# Antibody Fv mutations at the surface of a RelB antitoxin

A tryptophan in a short helical segment, just after two consecutive aspartates, marks the site studied here. The target is the addiction module antitoxin RelB from Candidatus Peregrinibacteria, and the binder is an antibody Fv. All structures and outcomes are computed predictions, with no binding measured.

Target sequence: MAFRSSAKRDLARIARPLRRTILAACRDVFDDWAIGKPLRGPLSGYRMHRAGVYRILYAVRESASIEIVAIGHRKDIYERVTK

Starting design: VH: QVQLVQSGAEVKKPGSSVKVSCKASGYLSNVPLAHWVRQAPGQGLEWMGWININNGETQYNEKFKGRVTITADKSTSTAYMELSSLRSEDTAVYYCARYDGQVPYWGQGTTVTVSS VL: DIQMTQSPSSLSASVGDRVTITCKASQNISFYLAWYQQKPGKAPKSLISSASRLVSGVPSRFSGSGSGTDFTLTISSLQPEDFATYFCQQEYLAPRTFGQGTKVEIK

Co-folded model of the target and the binder:
Amino acid sequence: MAFRSSAKRDLARIARPLRRTILAACRDVFDDWAIGKPLRGPLSGYRMHRAGVYRILYAVRESASIEIVAIGHRKDIYERVTK
Amino acid sequence: QVQLVQSGAEVKKPGSSVKVSCKASGYLSNVPLAHWVRQAPGQGLEWMGWININNGETQYNEKFKGRVTITADKSTSTAYMELSSLRSEDTAVYYCARYDGQVPYWGQGTTVTVSS
Amino acid sequence: DIQMTQSPSSLSASVGDRVTITCKASQNISFYLAWYQQKPGKAPKSLISSASRLVSGVPSRFSGSGSGTDFTLTISSLQPEDFATYFCQQEYLAPRTFGQGTKVEIK
Repeated sequence: MAFRSSAKRDLARIARPLRRTILAACRDVFDDWAIGKPLRGPLSGYRMHRAGVYRILYAVRESASIEIVAIGHRKDIYERVTK
Repeated sequence: QVQLVQSGAEVKKPGSSVKVSCKASGYLSNVPLAHWVRQAPGQGLEWMGWININNGETQYNEKFKGRVTITADKSTSTAYMELSSLRSEDTAVYYCARYDGQVPYWGQGTTVTVSS
Repeated sequence: DIQMTQSPSSLSASVGDRVTITCKASQNISFYLAWYQQKPGKAPKSLISSASRLVSGVPSRFSGSGSGTDFTLTISSLQPEDFATYFCQQEYLAPRTFGQGTKVEIK
């Protein structure tokens, strides 16, 4: 499981206790890829998993690897990734 | 050895409820995603839903909406599945599974028989 | 719901035969497909994850292939212990539906 540079920056802006919760949710995605919902339209090929008020945007690659792309509020993620 | 241990077989009357338990031991006790799957006699498998034992988040198969409740006890690493308003068609073996690294590890199954 | 259709529903084969079981999804599920083996009275056992990834401890005579809608489980040289029913499952979208199963009987 790898974090994209954008996701690393997102995680660094989050308070330490919430950061631990988000990292636990990322581990859950690693254990079961399909717990996040597949996205459509401009974000086709990505999935999104809820972590409280936050969303984890990720992609599952054919090599059985997971890339964490963005972490934040749903609206903010859509705007950043589609631009 | 990793083990998922389910509660024993049950015989129920139509209209009643059943609650099946699934306890993880060993390293699977640290793997929070528990799934429930059932299999009617001579039939295929049917996914019922999952729970995250640590935070209580669930997802259900809409087929069972209003009849299935999946719960957990984090302190004992135990997931529960309760099915209400039982019908004869609910006669099945009920399995739990824990997902670790995209691979489910299955419990031994619990036979639930619904008959008059 | 995504429907998963297996072919054949049952087959009979001899020890040493190459066995091929197919699974077809009603829509594109990418590589989100698992294969399971189930013997009578036992829980399912994971064989293949992600369409082609052999689960640790599963004999190398088992292999999986395909993506999108068409998937194949192959047993390169059937052994007596391979008598079982085989299921596919899509893990792309809930509900995570299973194929109806393929019963493999050894002659």

Numbering is sequential along each chain. In the starting model, the heavy chain meets target D28, D31, D32 and I35, while the light chain covers target P38, R47 and the turn from V60 to A64. Both reach the tryptophan, target W33. Each step mutates the template, the best design so far.

## 1. Heavy-chain Y99L and light-chain R96K

What Y99L and R96K produce together is much weaker predicted binding. In the template, heavy-chain Y99 (CDR-H3) rests against target D32, and light-chain R96 (CDR-L3) forms a salt bridge with that aspartate and contacts target A34. The variant cannot be placed reliably, so its contacts are unknown. Disturbing two partners of D32 at once may be the cause. Neither mutation is kept.

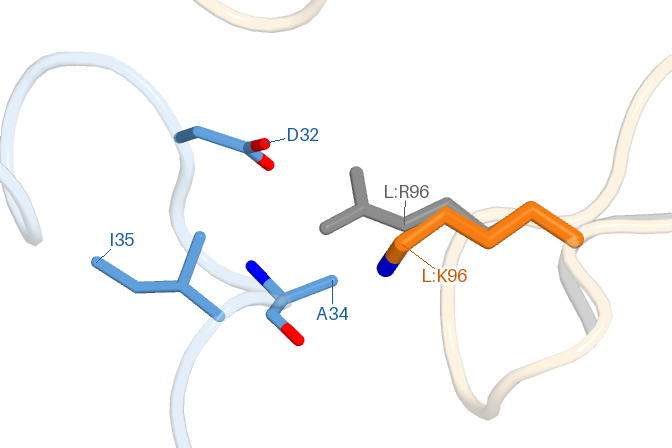
Light-chain R96K near target D32, A34 and I35, with the variant overlaid on the earlier pose (old side chain gray, new orange, target blue). Each close-up shows one of several predicted models, with close polar atoms joined by dashes; the description keeps to bonds found in a majority of the models.

## 2. Heavy-chain V103K and light-chain F31V

The V103K/F31V variant shows sharply reduced binding in the model. Heavy-chain V103 (CDR-H3) only grazes target D31, whereas light-chain F31 (CDR-L1) lies against target W33, V60, R61 and E62. Neither replacement holds a consistent contact, and the pose changes. Losing the broad phenyl ring is a plausible cause, although the added lysine may contribute. The template stays.

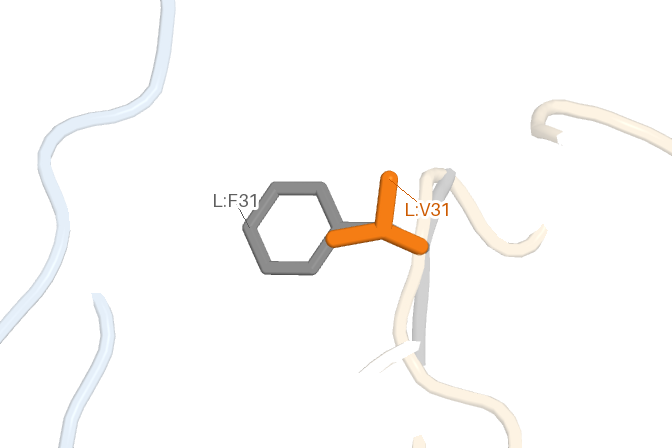
Light-chain F31V, with the old binder overlaid on the new pose and no target residue near enough to draw.

## 3. Heavy-chain G101H

In the prediction, G101H appears to boost binding. The CDR-H3 glycine offers only a backbone hydrogen bond to target D31. Histidine still bonds to D31, backbone to backbone, and adds a ring against target F30. This packing seems to outweigh the loss of a salt bridge between heavy-chain D100 and target R27. The variant becomes the template.

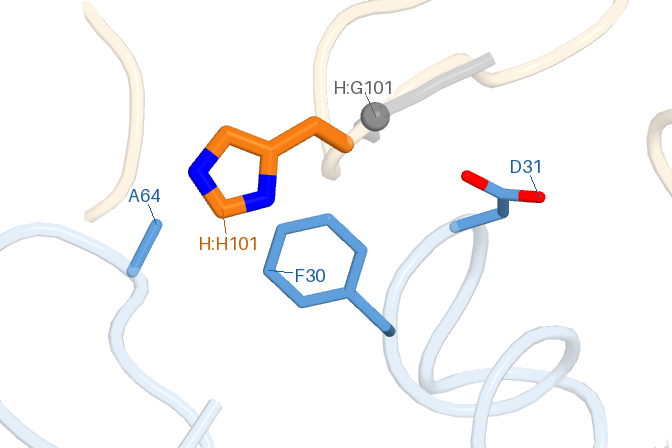
Heavy-chain G101H beside target F30, D31 and A64.

## 4. Heavy-chain N52S and H101G

Assessed against the target, the N52S/H101G variant is predicted to bind far less strongly than the template. Heavy-chain N52 (CDR-H2) brushes target I35, and the shorter serine makes no lasting contact. Glycine at heavy-chain 101 keeps a backbone bond to target D31 but gives up target F30. Undoing step 3 probably explains part of the drop, and the serine may add to it. Both are discarded.

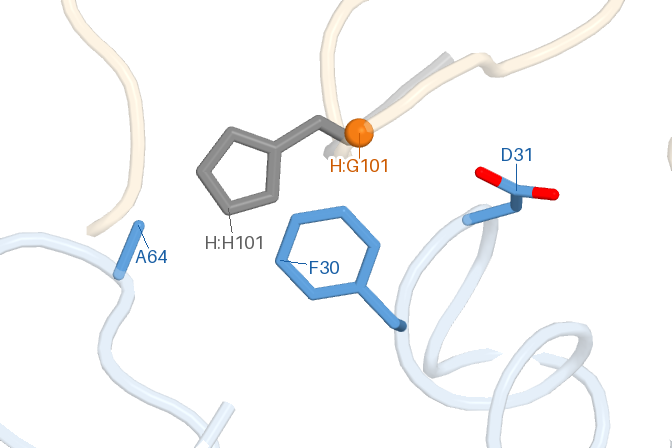
Heavy-chain H101G beside target F30, D31 and A64.

## 5. Light-chain Y92K

Y92K leaves predicted binding essentially unaltered. In CDR-L3, a backbone hydrogen bond to target R47 gives way to a glancing contact, and light-chain L93 leaves target P38. Meanwhile, heavy-chain Y27 gains contact with target D31, which may offset these losses. The template keeps its tyrosine.

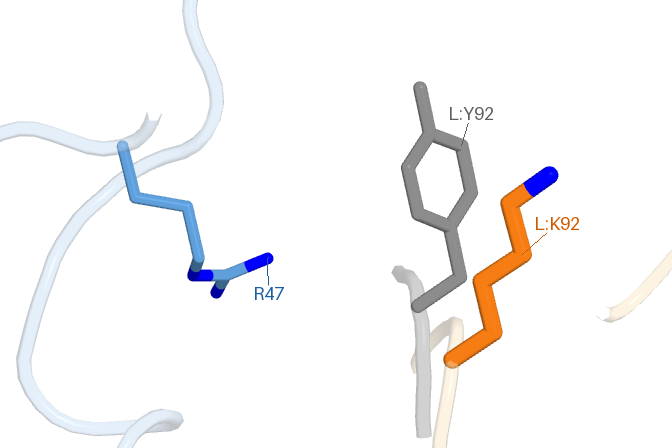
Light-chain Y92K next to target R47.

## 6. Heavy-chain Y99M and light-chain S50R

The Y99M/S50R variant shows about the same computed binding. Methionine at heavy-chain 99 sits against target D32 as tyrosine does, suggesting that the ring is dispensable. Light-chain S50 (CDR-L2) contacts target S63 and A64 and hydrogen-bonds to the A64 backbone. The longer arginine instead reaches target W33 and the backbone of target R61. The exchange looks even, and neither mutation is adopted.

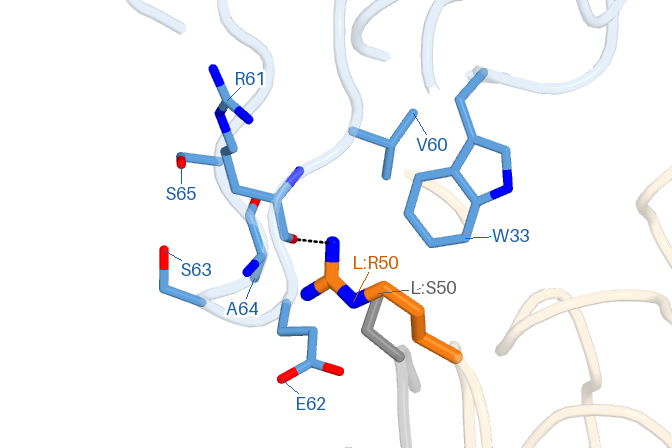
Light-chain S50R among target W33 and V60 to S65.

## 7. Heavy-chain H101M and light-chain F31W

Together, H101M and F31W appear to compromise modelled binding severely. Methionine at heavy-chain 101 still meets target F30 and bonds through its backbone to target D31. Tryptophan at light-chain 31 keeps target R61 and E62 but loses V60. These modest differences do not explain so large a drop. The pair is rejected.

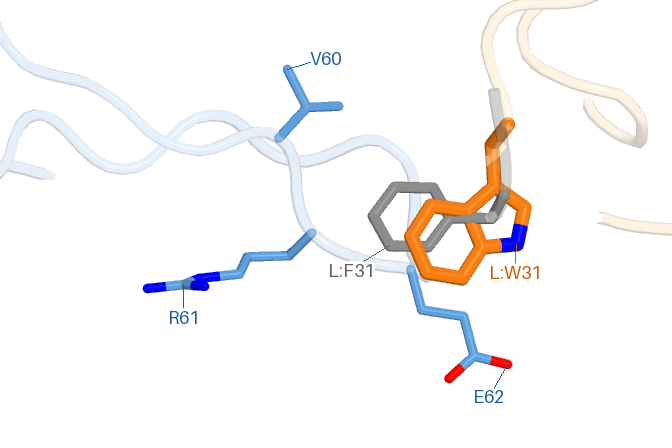
Light-chain F31W beside target V60, R61 and E62.

## 8. Light-chain Y32L and S50D

The Y32L/S50D variant is expected to bind much less strongly than the template. Light-chain Y32 (CDR-L1) spans target W33, R47 and V60, whereas leucine reaches only W33. Aspartate at light-chain 50 stays against target A64 but loses the hydrogen bond to its backbone and the contact with target S63. A carboxylate in these partly nonpolar surroundings may be costly to desolvate, though its effect is not isolated. The template is retained.

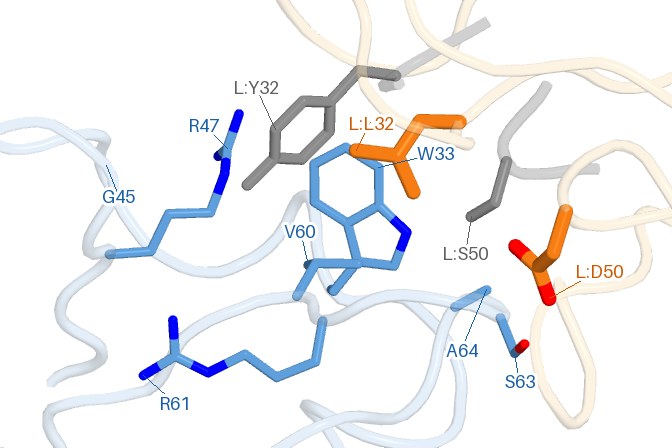
Light-chain Y32L and S50D with target residues including W33, R47, V60 and A64.

## 9. Heavy-chain H101G and Q102L

H101G combined with Q102L produces far weaker predicted binding. In the template, heavy-chain Q102 (CDR-H3) hydrogen-bonds to the backbone of target V29, F30, D31 and W33 and nestles against target D32, W33 and A64. Leucine has no amide for side-chain hydrogen bonds, and glycine removes the ring that meets F30. No dependable pose emerges. The glutamine is probably important, but the simultaneous reversion prevents a clean attribution. Neither is kept.

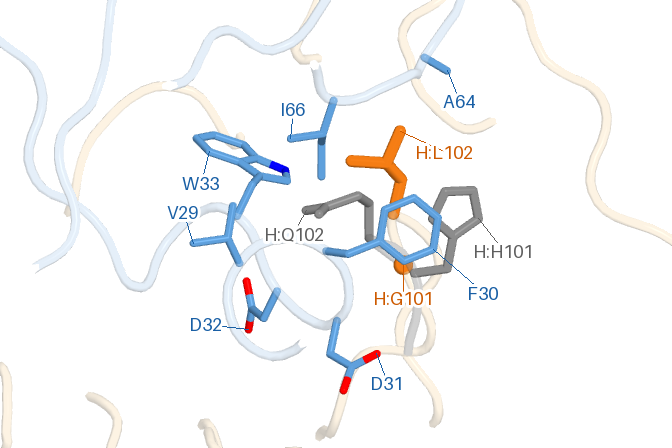
Heavy-chain Q102L and H101G near target V29 to W33, A64 and I66.

## 10. Light-chain Y32S and R96K

The Y32S/R96K variant shows largely unchanged binding in the model. Serine at light-chain 32 keeps target W33 but loses R47 and V60, and lysine at light-chain 96 loosens the contact with target A34. This tolerance suggests that the drops in steps 1 and 8 reflect more than losing the arginine or the tyrosine ring, respectively. The template stands.

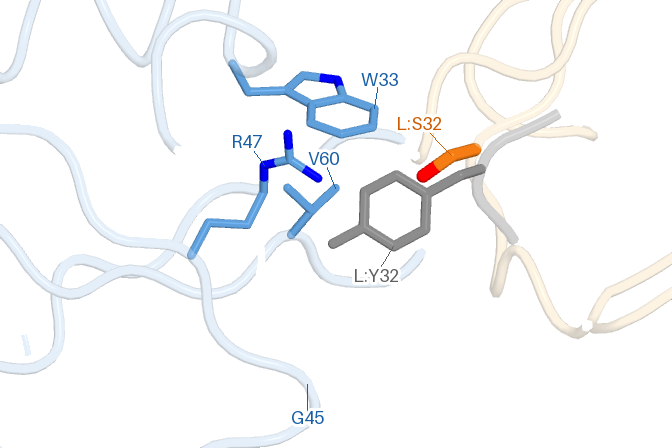
Light-chain Y32S near target W33, G45, R47 and V60.

## 11. Heavy-chain Y99K and D100Y

By computation, Y99K with D100Y appears neutral. Lysine at heavy-chain 99 keeps the contact with target D32 and adds a salt bridge. Tyrosine at heavy-chain 100 skims target D31, removing a close pairing of negative charges. Elsewhere, heavy-chain N54 gains a hydrogen bond to target D28, and light-chain R96 bonds to the backbone of target A34 but nears the like-charged target R47. That repulsion may cancel the gains. The pair is not carried forward.

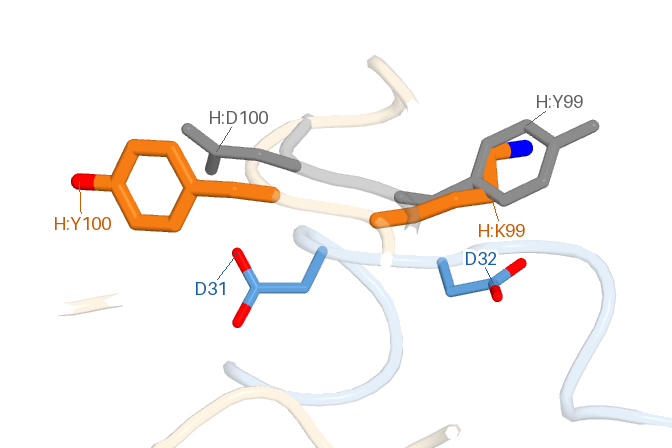
Heavy-chain Y99K and D100Y facing target D31 and D32.

## 12. Heavy-chain N54R and light-chain E91P

The N54R/E91P variant is predicted to bind more strongly than the template. Heavy-chain N54 (CDR-H2) has no stable target contact, whereas arginine extends along the helix to target A24 and forms a salt bridge with target D28. In CDR-L3, proline trades the backbone hydrogen bond from light-chain E91 to target W33 for a faint contact with target A34. The salt bridge is an attractive explanation, but proline also removes a negative charge and may stiffen the loop. Both mutations enter the template.

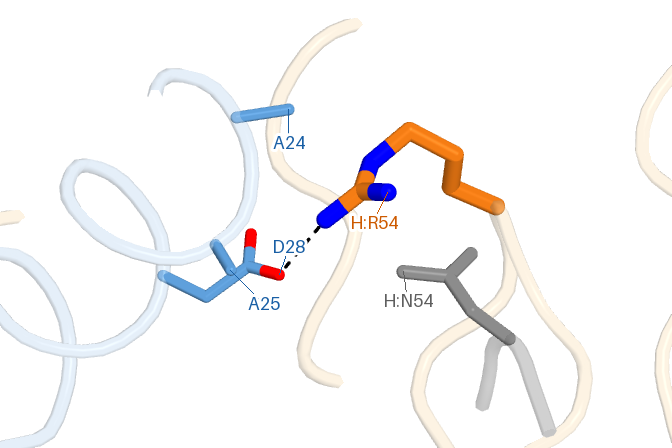
Heavy-chain N54R beside target A24, A25 and D28.

## 13. Light-chain F31W

F31W alone produces no clear change in predicted binding. Either ring lies against target E62, and light-chain R96 gains contact with target A34. This result points toward H101M, or the combination, as the problem in step 7, although the template has since changed. Phenylalanine stays.

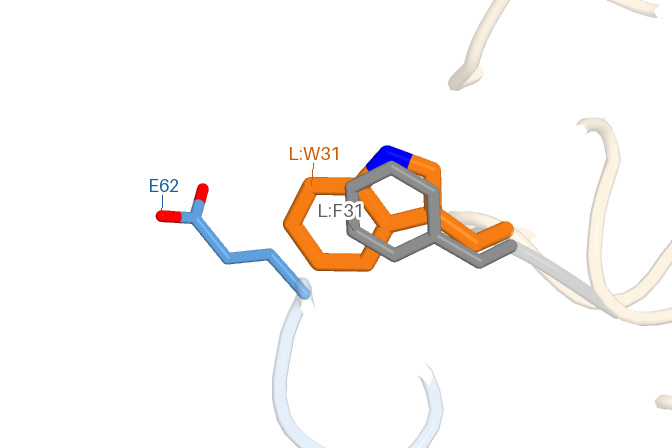
Light-chain F31W next to target E62.

## 14. Heavy-chain D100H and light-chain S50I

The D100H/S50I variant shows improved computed binding. Histidine at heavy-chain 100 hardly reaches target D31 but removes the like-charge pairing there. Isoleucine at light-chain 50 meets target W33 and A64, as serine does in this template, with more nonpolar surface.

Neighbouring contacts also shift. Heavy-chain Q102 exchanges its bond to the target W33 backbone for one to the A64 backbone and leaves target D32. Light-chain F31 gains target R61, while light-chain Y32 leaves target R47 and bonds to the backbone of target V60. Charge relief and fuller packing may both help, and the pair joins the template.

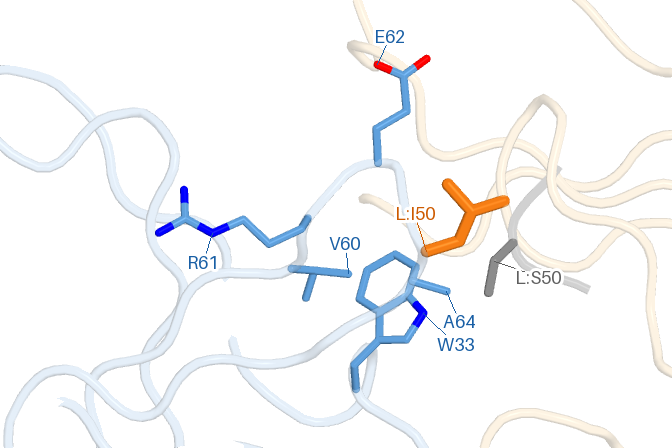
Light-chain S50I among target W33, V60, R61, E62 and A64.

## 15. Light-chain Y92F

In the model, Y92F appears to be neutral. Both rings rest on target P38, and the hydrogen bond to target R47 survives because it uses the binder's backbone. The hydroxyl thus seems unnecessary. The template is unchanged.

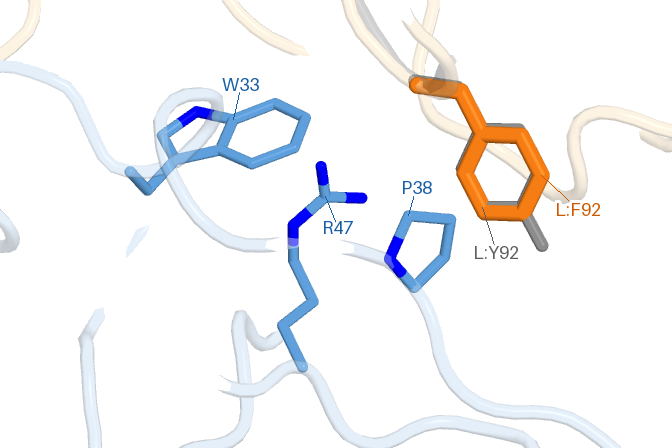
Light-chain Y92F near target W33, P38 and R47.

## 16. Light-chain I50L

The I50L variant is expected to bind about as strongly as the template. Leucine contacts target W33 and A64 just as isoleucine does, suggesting that branching matters little here. Isoleucine is retained.

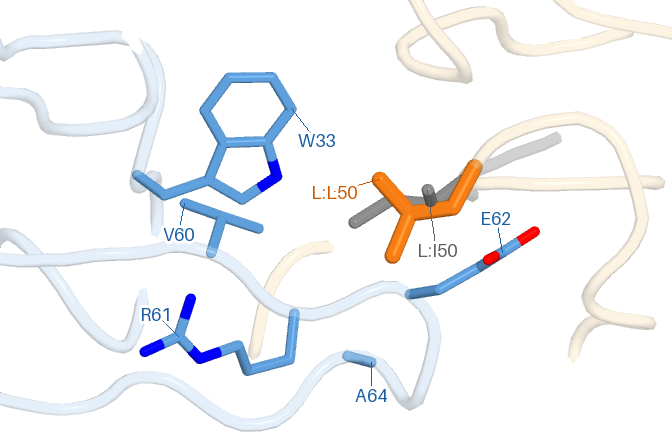
Light-chain I50L among target W33, V60, R61, E62 and A64.

## What the predictions favor at this site

The best design comes from step 14 and carries heavy-chain N54R, D100H and G101H with light-chain S50I and E91P. Its interface is modelled with confidence, and its predicted binding is far better than that of the starting design.

Final design: VH: QVQLVQSGAEVKKPGSSVKVSCKASGYLSNVPLAHWVRQAPGQGLEWMGWINIRNGETQYNEKFKGRVTITADKSTSTAYMELSSLRSEDTAVYYCARYHHQVPYWGQGTTVTVSS VL: DIQMTQSPSSLSASVGDRVTITCKASQNISFYLAWYQQKPGKAPKSLISIASRLVSGVPSRFSGSGSGTDFTLTISSLQPEDFATYFCQQPYLAPRTFGQGTKVEIK

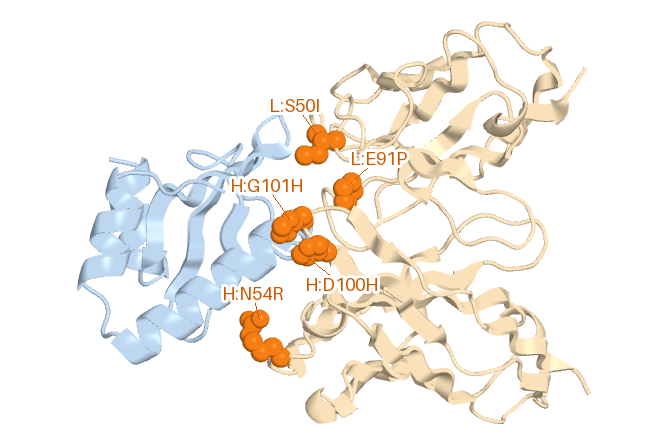
The final complex, with the target pale blue, the binder pale orange and side chains that differ from the start as orange spheres.

Along the target's acidic stretch, the predictions favor cationic and hydrogen-bonding partners. Heavy-chain R54 and N52 serve target D28, while heavy-chain H35 and light-chain R96 serve target D32. Heavy-chain L33 and W50 supply nonpolar cover for target I35.

In CDR-H3, they favor histidine at heavy-chain 101 against target F30, the only improvement isolated by a single mutation. Glutamine at heavy-chain 102 supplies polar groups for the target backbone, and heavy-chain 100 seems better without a negative charge beside target D31.

Around target W33 and the V60 to A64 turn, the models favor an aromatic ring at light-chain 31 and either isoleucine or leucine at light-chain 50. Light-chain Y32 and P91 also flank W33, and either tyrosine or phenylalanine at light-chain 92 covers target P38.

The predictions argue against glycine at heavy-chain 101. On the evidence of paired mutations only, they also discourage replacing heavy-chain H101 with methionine, removing the amide of heavy-chain Q102, shrinking light-chain F31, and placing an acid at light-chain 50.